# Nanobody design against a phage major head subunit gpT-like protein

The target is a phage major head subunit gpT-like protein from Verrucomicrobiaceae, or possibly one domain of it.

Target sequence: MSAIHKALIEAIVYLVVAEGSDDRKDDDVRALESVFAELGRATSNELDCLFAAVRAELKETQNPARVDALESIIDSLSD

Starting nanobody, numbered sequentially along the chain: QVQLQESGGGLVQPGGSLRLSCAASGTDTPAFYLGWYRQAPGKERELVASINRRGRTKYAESVEGRFTISRDNVKNTLYLQMNSLKPEDTAMYYCRDKVDNSWGQGTQVTVSS

A model of the two together, with the target as the first chain:
């Protein structure tokens, strides 16, 4: 898995699972929306690579919050 | 690569029930995140229900309370129990592995008097 894909995945997971004040939560949602907007412009090949990296991460973790975050990447980009 | 095969569709009267099955093969491990989708003529394909590897489910609002998604990890099989069927449920129903982005060929469900 490329370091770029790992870094992107960890940033998204952080934004999905982060806790904080109401202002912090609003900022995190806006950041997450911006990230997915840019990913929506990715080529099919780029998305295939990202999905492969997400699949690899799902095989490595049983943590429920992390699983939910990884699944949200798939839902946002494939639905 | 996961291979998916749906079965159990058919013609049923309004208010009736059907149970769809989707057999997954071509992998040594259980599929991680599975879903049922449907597509009515002239409409876009839509998510009906999904289930993750831990058994957590999500449902489209239009089917919640009437449909139940489940899975059998030993058989690597996904199920959709459809109760209280309505003409609006008429569609081709597809099984999908949401992580692999693998689709089955579909099974037709027709709800008509």
């Amino acid at each position: 898995m490329s370091a770029i894909h790992k870094a992107l995945i960890e940033a998204i997971v952080y934004l999905v699972v982060a806790e904080g004040s109401d202002d912090r939560k609003d900022d995190d949602v806006r950041a997450l929306e911006s990230v997915f907007a840019e990913l929506g412009r990715a080529t099919s090949n780029e998305l295939d690579c990202l999905f492969a990296a997400v699949r690899a991460e799902l095989k490595e973790t049983q943590n429920p919050a992390r699983v939910d975050a990884l699944e949200s990447i798939i839902d946002s980009l494939s639905d | 690569q996961v291979q998916l095969q749906e079965s159990g569709g058919g013609l049923v009267q309004p208010g009736g029930s059907l149970r769809l099955s989707c057999a997954a093969s071509g992998t040594d491990t259980p599929a991680f995140y599975l879903g049922w989708y449907r597509q009515a003529p002239g409409k876009e394909r839509e998510l009906v229900a999904s289930i993750n590897r831990r058994g957590r489910t999500k449902y489209a609002e239009s089917v919640e309370g009437r449909f139940t998604i489940s899975r059998d990890n030993v058989k690597n099989t996904l199920y959709l129990q459809m109760n209280s069927l309505k003409p609006e449920d008429t569609a081709m129903y597809y099984c999908r592995d949401k992580v692999d982005n693998s689709w089955g060929q579909g099974t037709q469900v027709t709800v008509s008097s």

All structures and binding effects here were computed, not measured, and may be mistaken.

## CDR1 and the basic residues facing target Asp75 and Asp79

Trial 1, Y33L, was predicted to improve binding. In CDR1, Tyr33 had rested against target Glu71 and Asp75 and hydrogen-bonded to the latter, whereas leucine kept only the packing against Asp75. Binder Phe32 shifted from target Lys59 toward Glu71, and binder Arg54 gained a salt bridge to target Asp68, so the smaller residue may have let the loops settle differently. This design became the template, the base for further mutations.

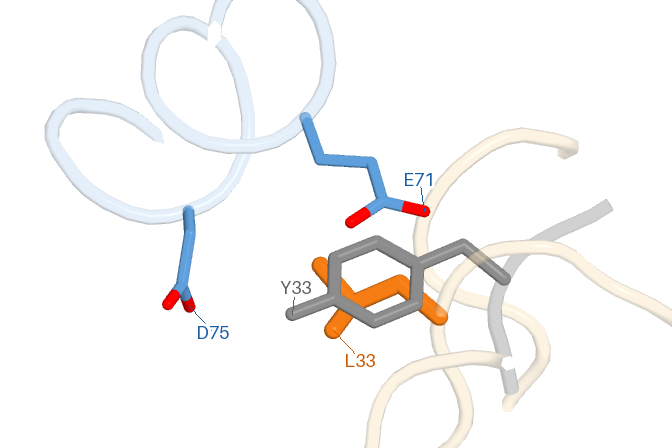
Y33L beside target Glu71 and Asp75, with the old side chain gray, the new one orange and target residues blue. Throughout, dashed lines are the polar contacts of just the one model drawn; a bond that most other predictions lack is treated as absent in the text.

In trial 2, K58H+K98R+V99Q was predicted to impair binding severely. Binder Lys58 had paired with target Asp75, and binder Lys98 with both Asp75 and Asp79. Val99 in CDR3 had nestled against target Arg55, Leu58 and Ile74. The variant could not be placed reliably, and either a lost charge pair or a polar glutamine on that greasy patch could have contributed.

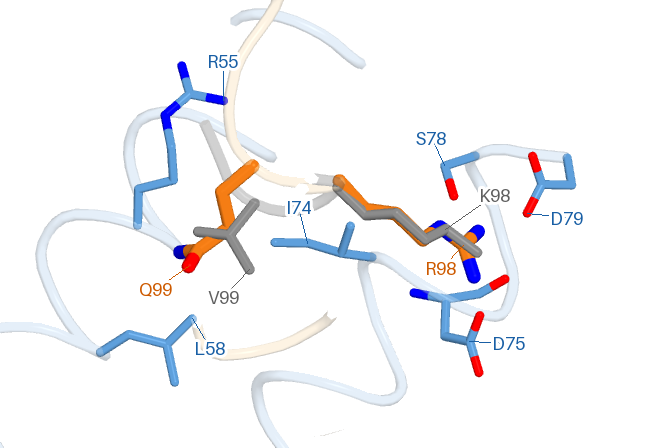
V99Q and K98R laid onto the template's pose, near target Arg55, Leu58, Ile74, Asp75 and Asp79.

The trial 3 variant, F32L+L33Q, was predicted to bind far more weakly. Binder Phe32 had covered target Leu58, Val67 and Glu71, while its neighbor Leu33 lay against target Asp75. No dependable binding mode emerged, perhaps because the mutations together removed too much nonpolar surface from CDR1.

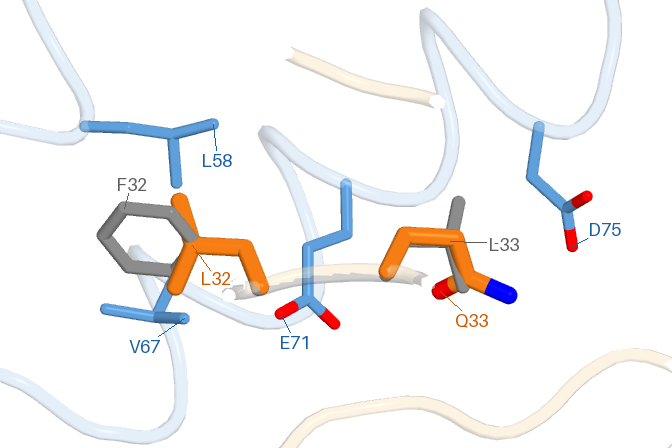
F32L+L33Q laid onto the template's pose, with target Leu58, Val67, Glu71 and Asp75.

R96Q, in trial 4, was predicted to impair binding. Arg96 in CDR3 had formed a salt bridge with target Asp79, and with glutamine the binder's placement became uncertain. Positive charge probably helped near this acidic end of the target.

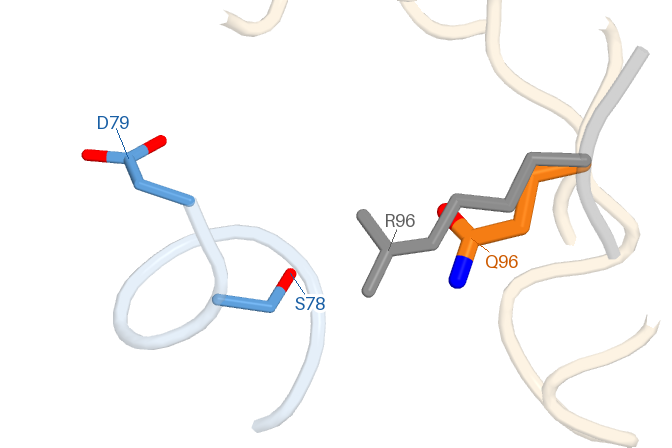
R96Q near target Ser78 and Asp79.

## The CDR loops along the target's C-terminal helix

Trial 5 introduced F32Y+R53S and was predicted to improve binding greatly. Binder Tyr32 retained the ring's contacts with target Leu58, Val67 and Glu71 and added a hydrogen bond to the Leu58 backbone. In CDR2, Arg53 had only grazed the target, whereas serine hydrogen-bonded to target Glu71 through both backbone and side chain. Binder Leu33 also reached target Ile74, although binder Arg54 lost its salt bridge. The new hydrogen bonds plausibly drove the gain, but neither mutation was tested alone. Both entered the template.

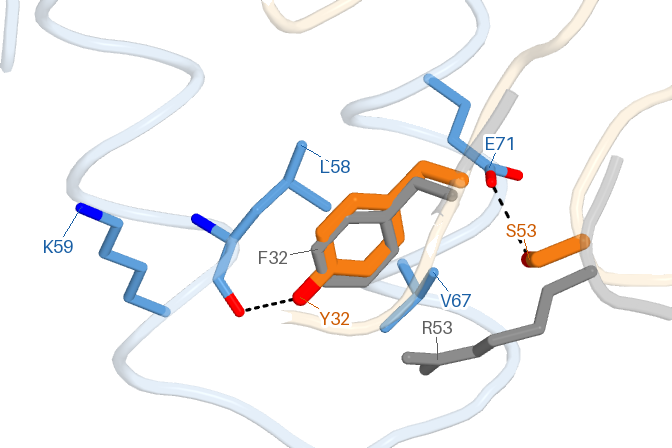
F32Y+R53S with target Leu58, Lys59, Val67 and Glu71.

With R54S+D100E, the trial 6 design was predicted to bind more tightly and became the template. Binder Arg54 had leaned on target Asp68, which serine hardly reached, and binder position 100 only brushed target Arg55 with either acid. These contacts did not explain the gain.

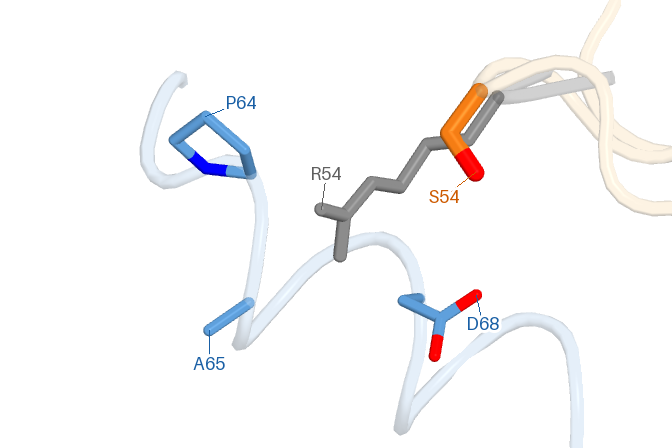
R54S near target Pro64, Ala65 and Asp68.

Trial 7, the reversion L33Y, was predicted to impair binding sharply. Binder Leu33 had fitted against target Ile74 and Asp75, and restoring tyrosine left no trustworthy model of the complex. The starting design had accommodated this ring, so the revised interface may have had less room for it.

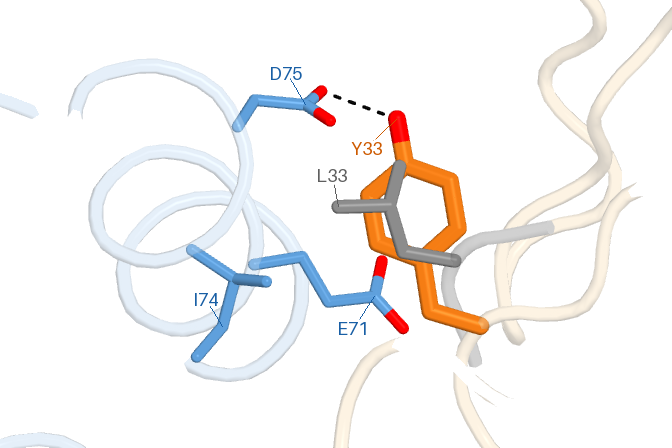
L33Y with target Glu71, Ile74 and Asp75.

R96K, in trial 8, left predicted binding about the same and was not kept. Lysine gave up the salt bridge to target Asp79, but binder Leu47 came to rest on that residue, and binder Ser50 and Lys58 gained hydrogen bonds to target Asp75. Set beside R96Q, this suggested that positive charge mattered more than the particular bridge, though the new contacts may also have compensated.

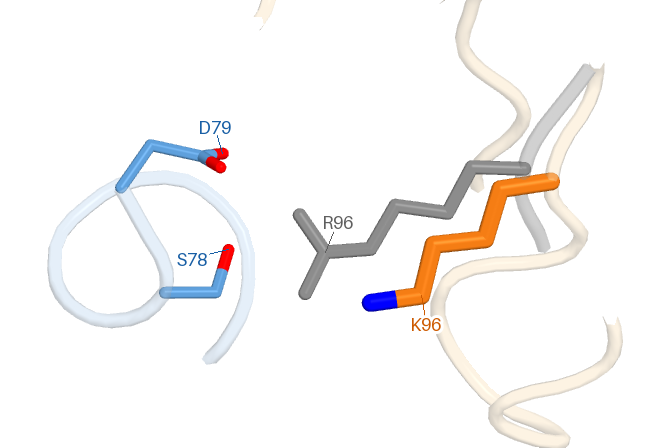
R96K near target Ser78 and Asp79.

## Binder positions 32 and 33 and the patch around target Glu71

The trial 9 variant, L33K+N52S+E100D, was predicted to bind much more weakly. The mutations put a charge where binder Leu33 had met target Ile74 and shortened binder Asn52, which had hydrogen-bonded to target Asp68 and Glu71. Binder Glu100 had been marginal. With no reliable structure for the variant, the cost of burying lysine remained only a possible cause.

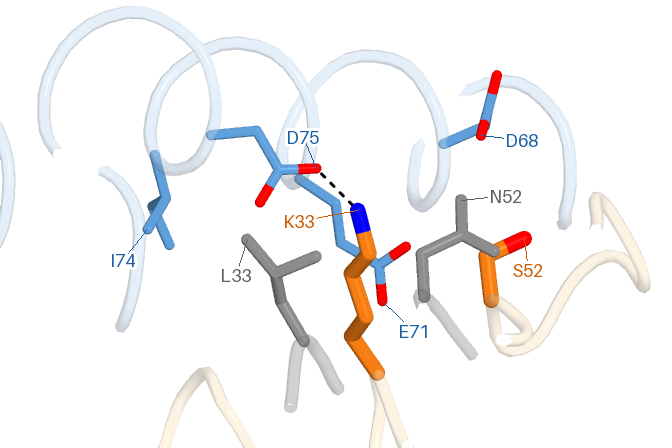
L33K and N52S with target Asp68, Glu71, Ile74 and Asp75.

In trial 10, Y32L+L33I+E100D was predicted to impair binding heavily. Binder Leu32 still touched target Leu58 and Glu71, but lacked tyrosine's hydrogen bond and its reach to Val67. Binder Ile33 lay against target Glu71, Ile74 and Asp75, while binder Asn52 lost its hold on Glu71 and Asp100 made no lasting contact. Keeping both CDR1 positions hydrophobic was apparently not enough.

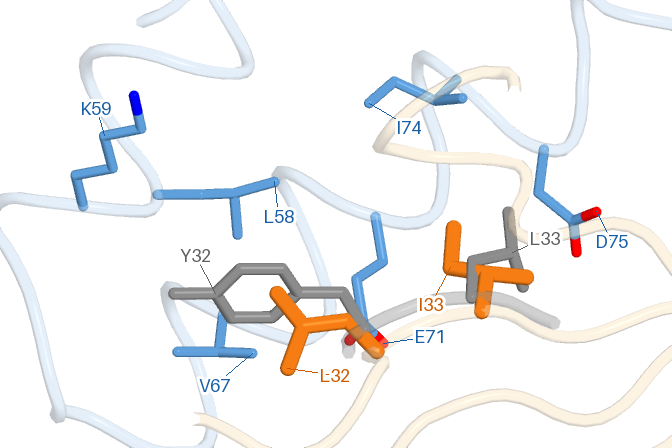
Y32L and L33I among target Leu58, Val67, Glu71, Ile74 and Asp75.

Trial 11, Y32F+K98L, made little difference to predicted binding, and the template stood. Phenylalanine preserved the ring's packing without the hydrogen bond to target Leu58. Binder Leu98 could not replace lysine's salt bridges to target Asp75 and Asp79, and binder Tyr37 and Arg96 also let go of Asp79. New links from binder Ser50 and Lys58 to target Asp75, and from binder Glu100 to target Lys59, may have balanced these losses.

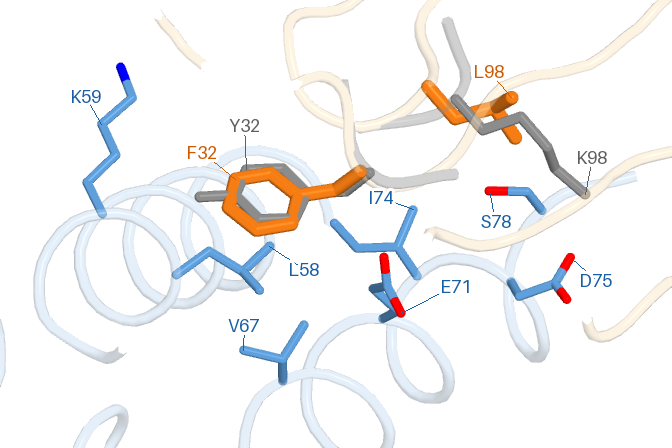
Y32F+K98L with target Leu58, Val67, Glu71, Ile74, Asp75 and Ser78.

Carrying Y32E+V99L, the trial 12 design was predicted to bind far more weakly. Binder Leu99 reproduced valine's contacts, including the backbone hydrogen bond to target Arg55. Binder Glu32 lost the ring's interactions and brought a negative charge close to target Glu71. Repulsion was a likely contributor, although the two mutations were not separated.

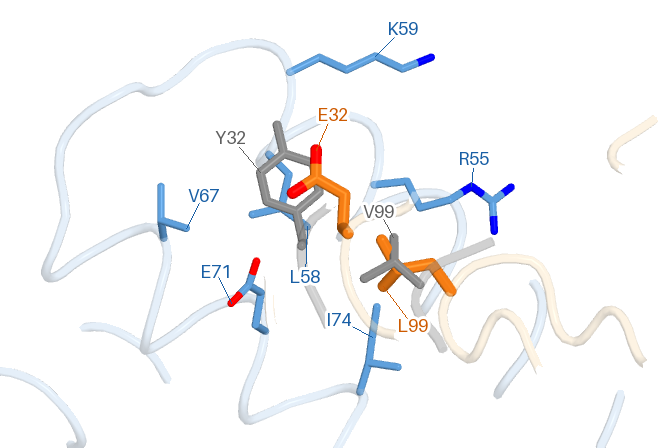
Y32E+V99L with target Arg55, Leu58, Val67, Glu71 and Ile74.

Y32I+R56Y, in trial 13, was predicted to impair binding greatly. Binder Ile32 kept contact with target Leu58 and Glu71, but neither reached Val67 nor hydrogen-bonded to Leu58. In CDR2, Tyr56 found no stable partner in place of arginine's salt bridge to target Asp68. Weakening both loops at once may have accounted for the drop.

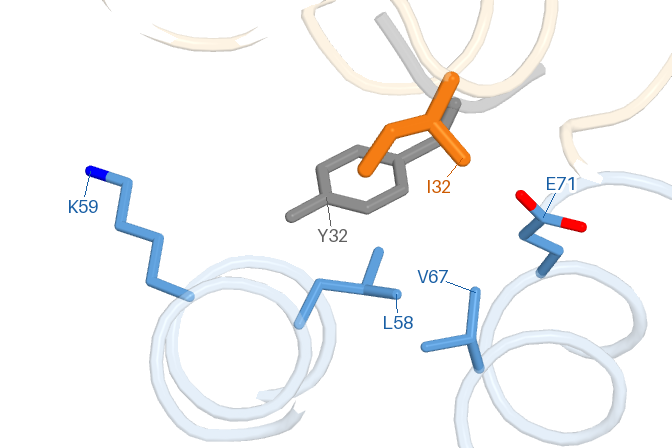
Y32I near target Leu58, Lys59, Val67 and Glu71.

The trial 14 variant, Y32K+N52H, was predicted to bind more weakly. The nanobody adopted a different orientation, with its Lys32 against target Lys59 instead of the patch tyrosine had covered. Binder His52 abandoned asparagine's partners, target Asp68 and Glu71, to hydrogen-bond with the target's Leu58 backbone and touch Thr61 and Val67. This arrangement seemed a poorer substitute.

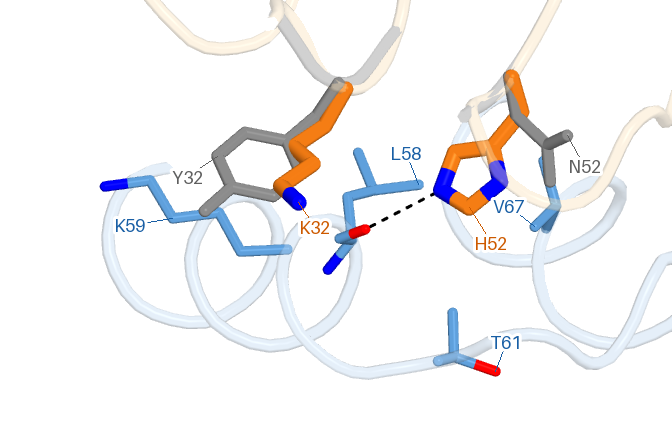
Y32K+N52H with the old binder laid onto the new pose, near target Leu58, Lys59, Thr61 and Val67.

In trial 15, T29S+Y32G+R56K left predicted binding essentially unchanged and was not adopted. Binder position 29 had no consistent contact with either residue, Gly32 scarcely met target Glu71, and binder Lys56 did not maintain the bridge to target Asp68. Binder Leu33 gained contact with Glu71 as Asn52 lost it. The contacts did not explain why so much could be removed, but the ring at position 32 was evidently dispensable in this combination.

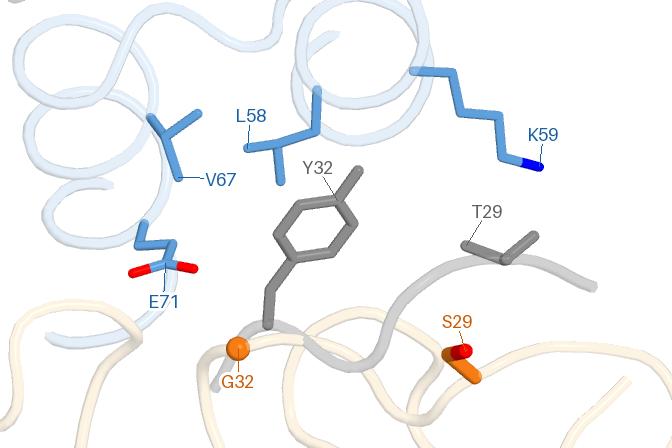
Y32G and T29S with target Leu58, Lys59, Val67 and Glu71.

## The target surface from Glu71 to Asp79

Trial 16, K58D+R96K, was predicted to impair binding. Binder Lys58 and Arg96 had bridged to target Asp75 and Asp79, respectively, and neither replacement held a contact. Because R96K alone had been neutral on this template, the result pointed to K58D, at least in this pairing. It probably suffered from presenting an acid to an acidic surface.

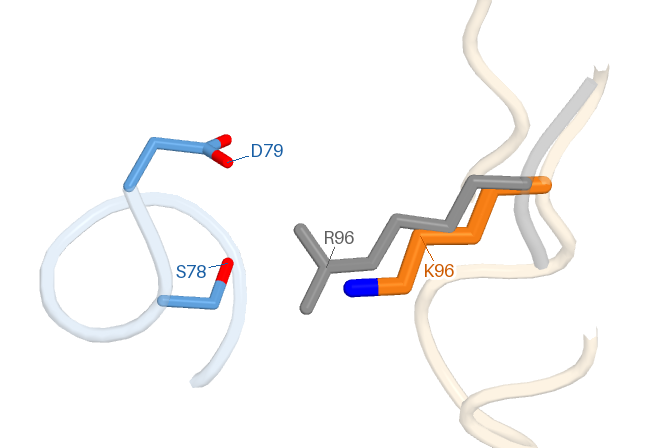
R96K beside target Ser78 and Asp79.

In trial 17, A31L+N52G+K98L was predicted to improve binding. Binder Leu31, like alanine before it, had no regular partner. Gly52 gave up hydrogen bonds to target Asp68 and Glu71, and binder Leu98 traded its salt bridges for glancing contact with target Ile74 and Ser78. Binder Tyr37 and Arg96 again released target Asp79. In return, binder Leu33 gained packing and a backbone hydrogen bond with target Glu71, and binder Ser50 bonded to target Asp75. Glycine may have allowed a closer approach to the helix, but no mutation was isolated. All three joined the template.

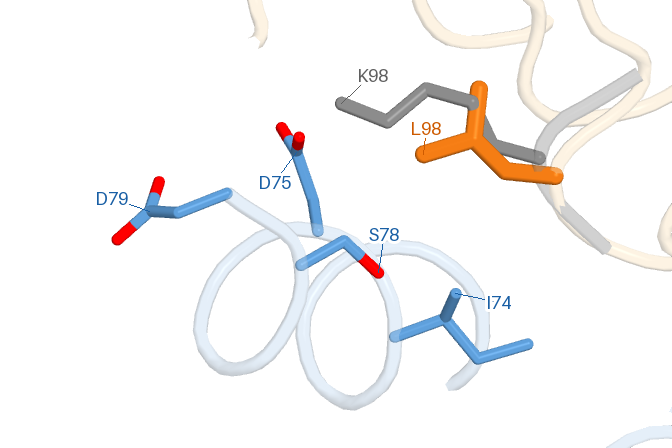
K98L near target Ile74, Asp75, Ser78 and Asp79.

The trial 18 design, L33N+E100Q, was predicted to bind much more weakly. Binder Asn33 kept leucine's contacts with target Glu71 and Ile74 and even added a hydrogen bond to the Glu71 backbone, but no longer lay against Asp75. Binder position 100 stayed peripheral. The extra bond may not have repaid the cost of removing a polar amide from water.

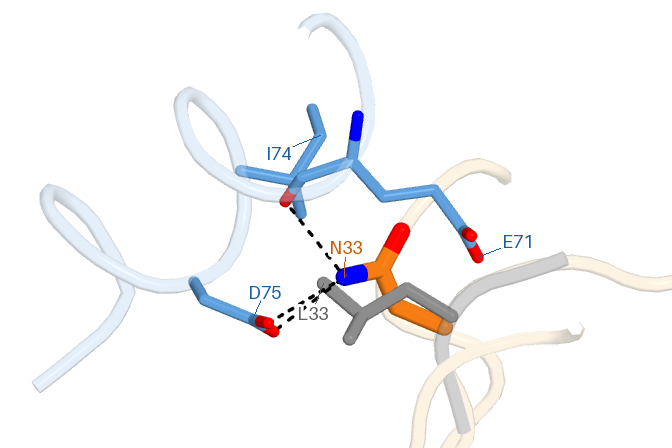
L33N with target Glu71, Ile74 and Asp75.

Y32V+L33K+R96H, in trial 19, was predicted to impair binding severely. Binder Tyr32 and Leu33 had together covered target Leu58, Val67, Glu71, Ile74 and Asp75, while binder Arg96 by then only skimmed target Ser78. The variant had no convincing placement, plausibly because CDR1 lost its fit, though the individual effects were unresolved.

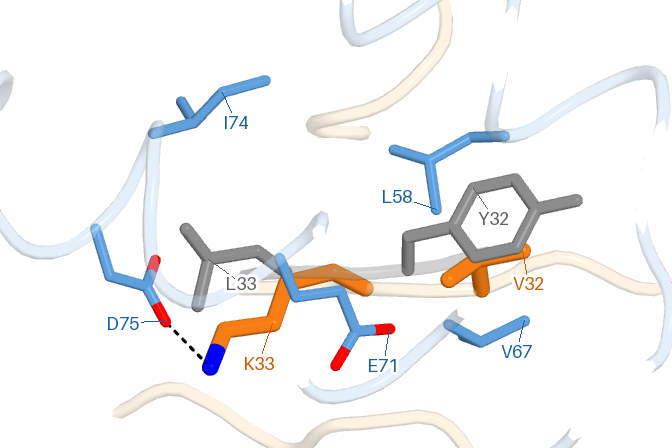
Y32V and L33K with target Leu58, Val67, Glu71, Ile74 and Asp75.

## The interface as a whole

The best design came from trial 17 and carried A31L+F32Y+Y33L+N52G+R53S+R54S+K98L+D100E. It was predicted to bind far more tightly than the starting nanobody, and its interface was modelled with confidence.

Final sequence: QVQLQESGGGLVQPGGSLRLSCAASGTDTPLYLLGWYRQAPGKERELVASIGSSGRTKYAESVEGRFTISRDNVKNTLYLQMNSLKPEDTAMYYCRDLVENSWGQGTQVTVSS

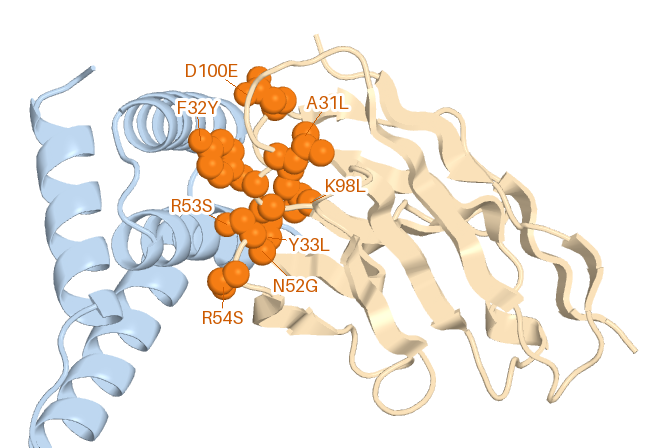
The final complex, with the target pale blue, the binder pale orange and side chains that differ from the start as orange spheres.

The predictions favored a binder that covered target Leu58, Val67 and Ile74 with nonpolar surface. The clearest preference was leucine at binder position 33, which twice outperformed tyrosine in single mutations. Tyrosine suited binder position 32, combining ring packing with a hydrogen bond to the target backbone, although phenylalanine and glycine were tolerated in particular combinations. Binder Val99 completed the patch against target Arg55, Leu58 and Ile74.

Around that core, the predictions favored small polar or basic residues facing the target's acids. Binder Ser50, Ser53 and Ser54 hydrogen-bonded to target Asp75, Glu71 and Asp68, respectively. Binder Arg56 paired with target Asp68, and binder Lys58 with target Asp75 and Asp79. The original salt bridges from binder positions 96 and 98 were not required.

The predictions argued against an acid at binder position 58 and against glutamine at 96. They also disfavored variants with polar or charged residues at 33, or with charged or branched aliphatic residues at 32, although that evidence came from combined mutations and was less certain for any one substitution.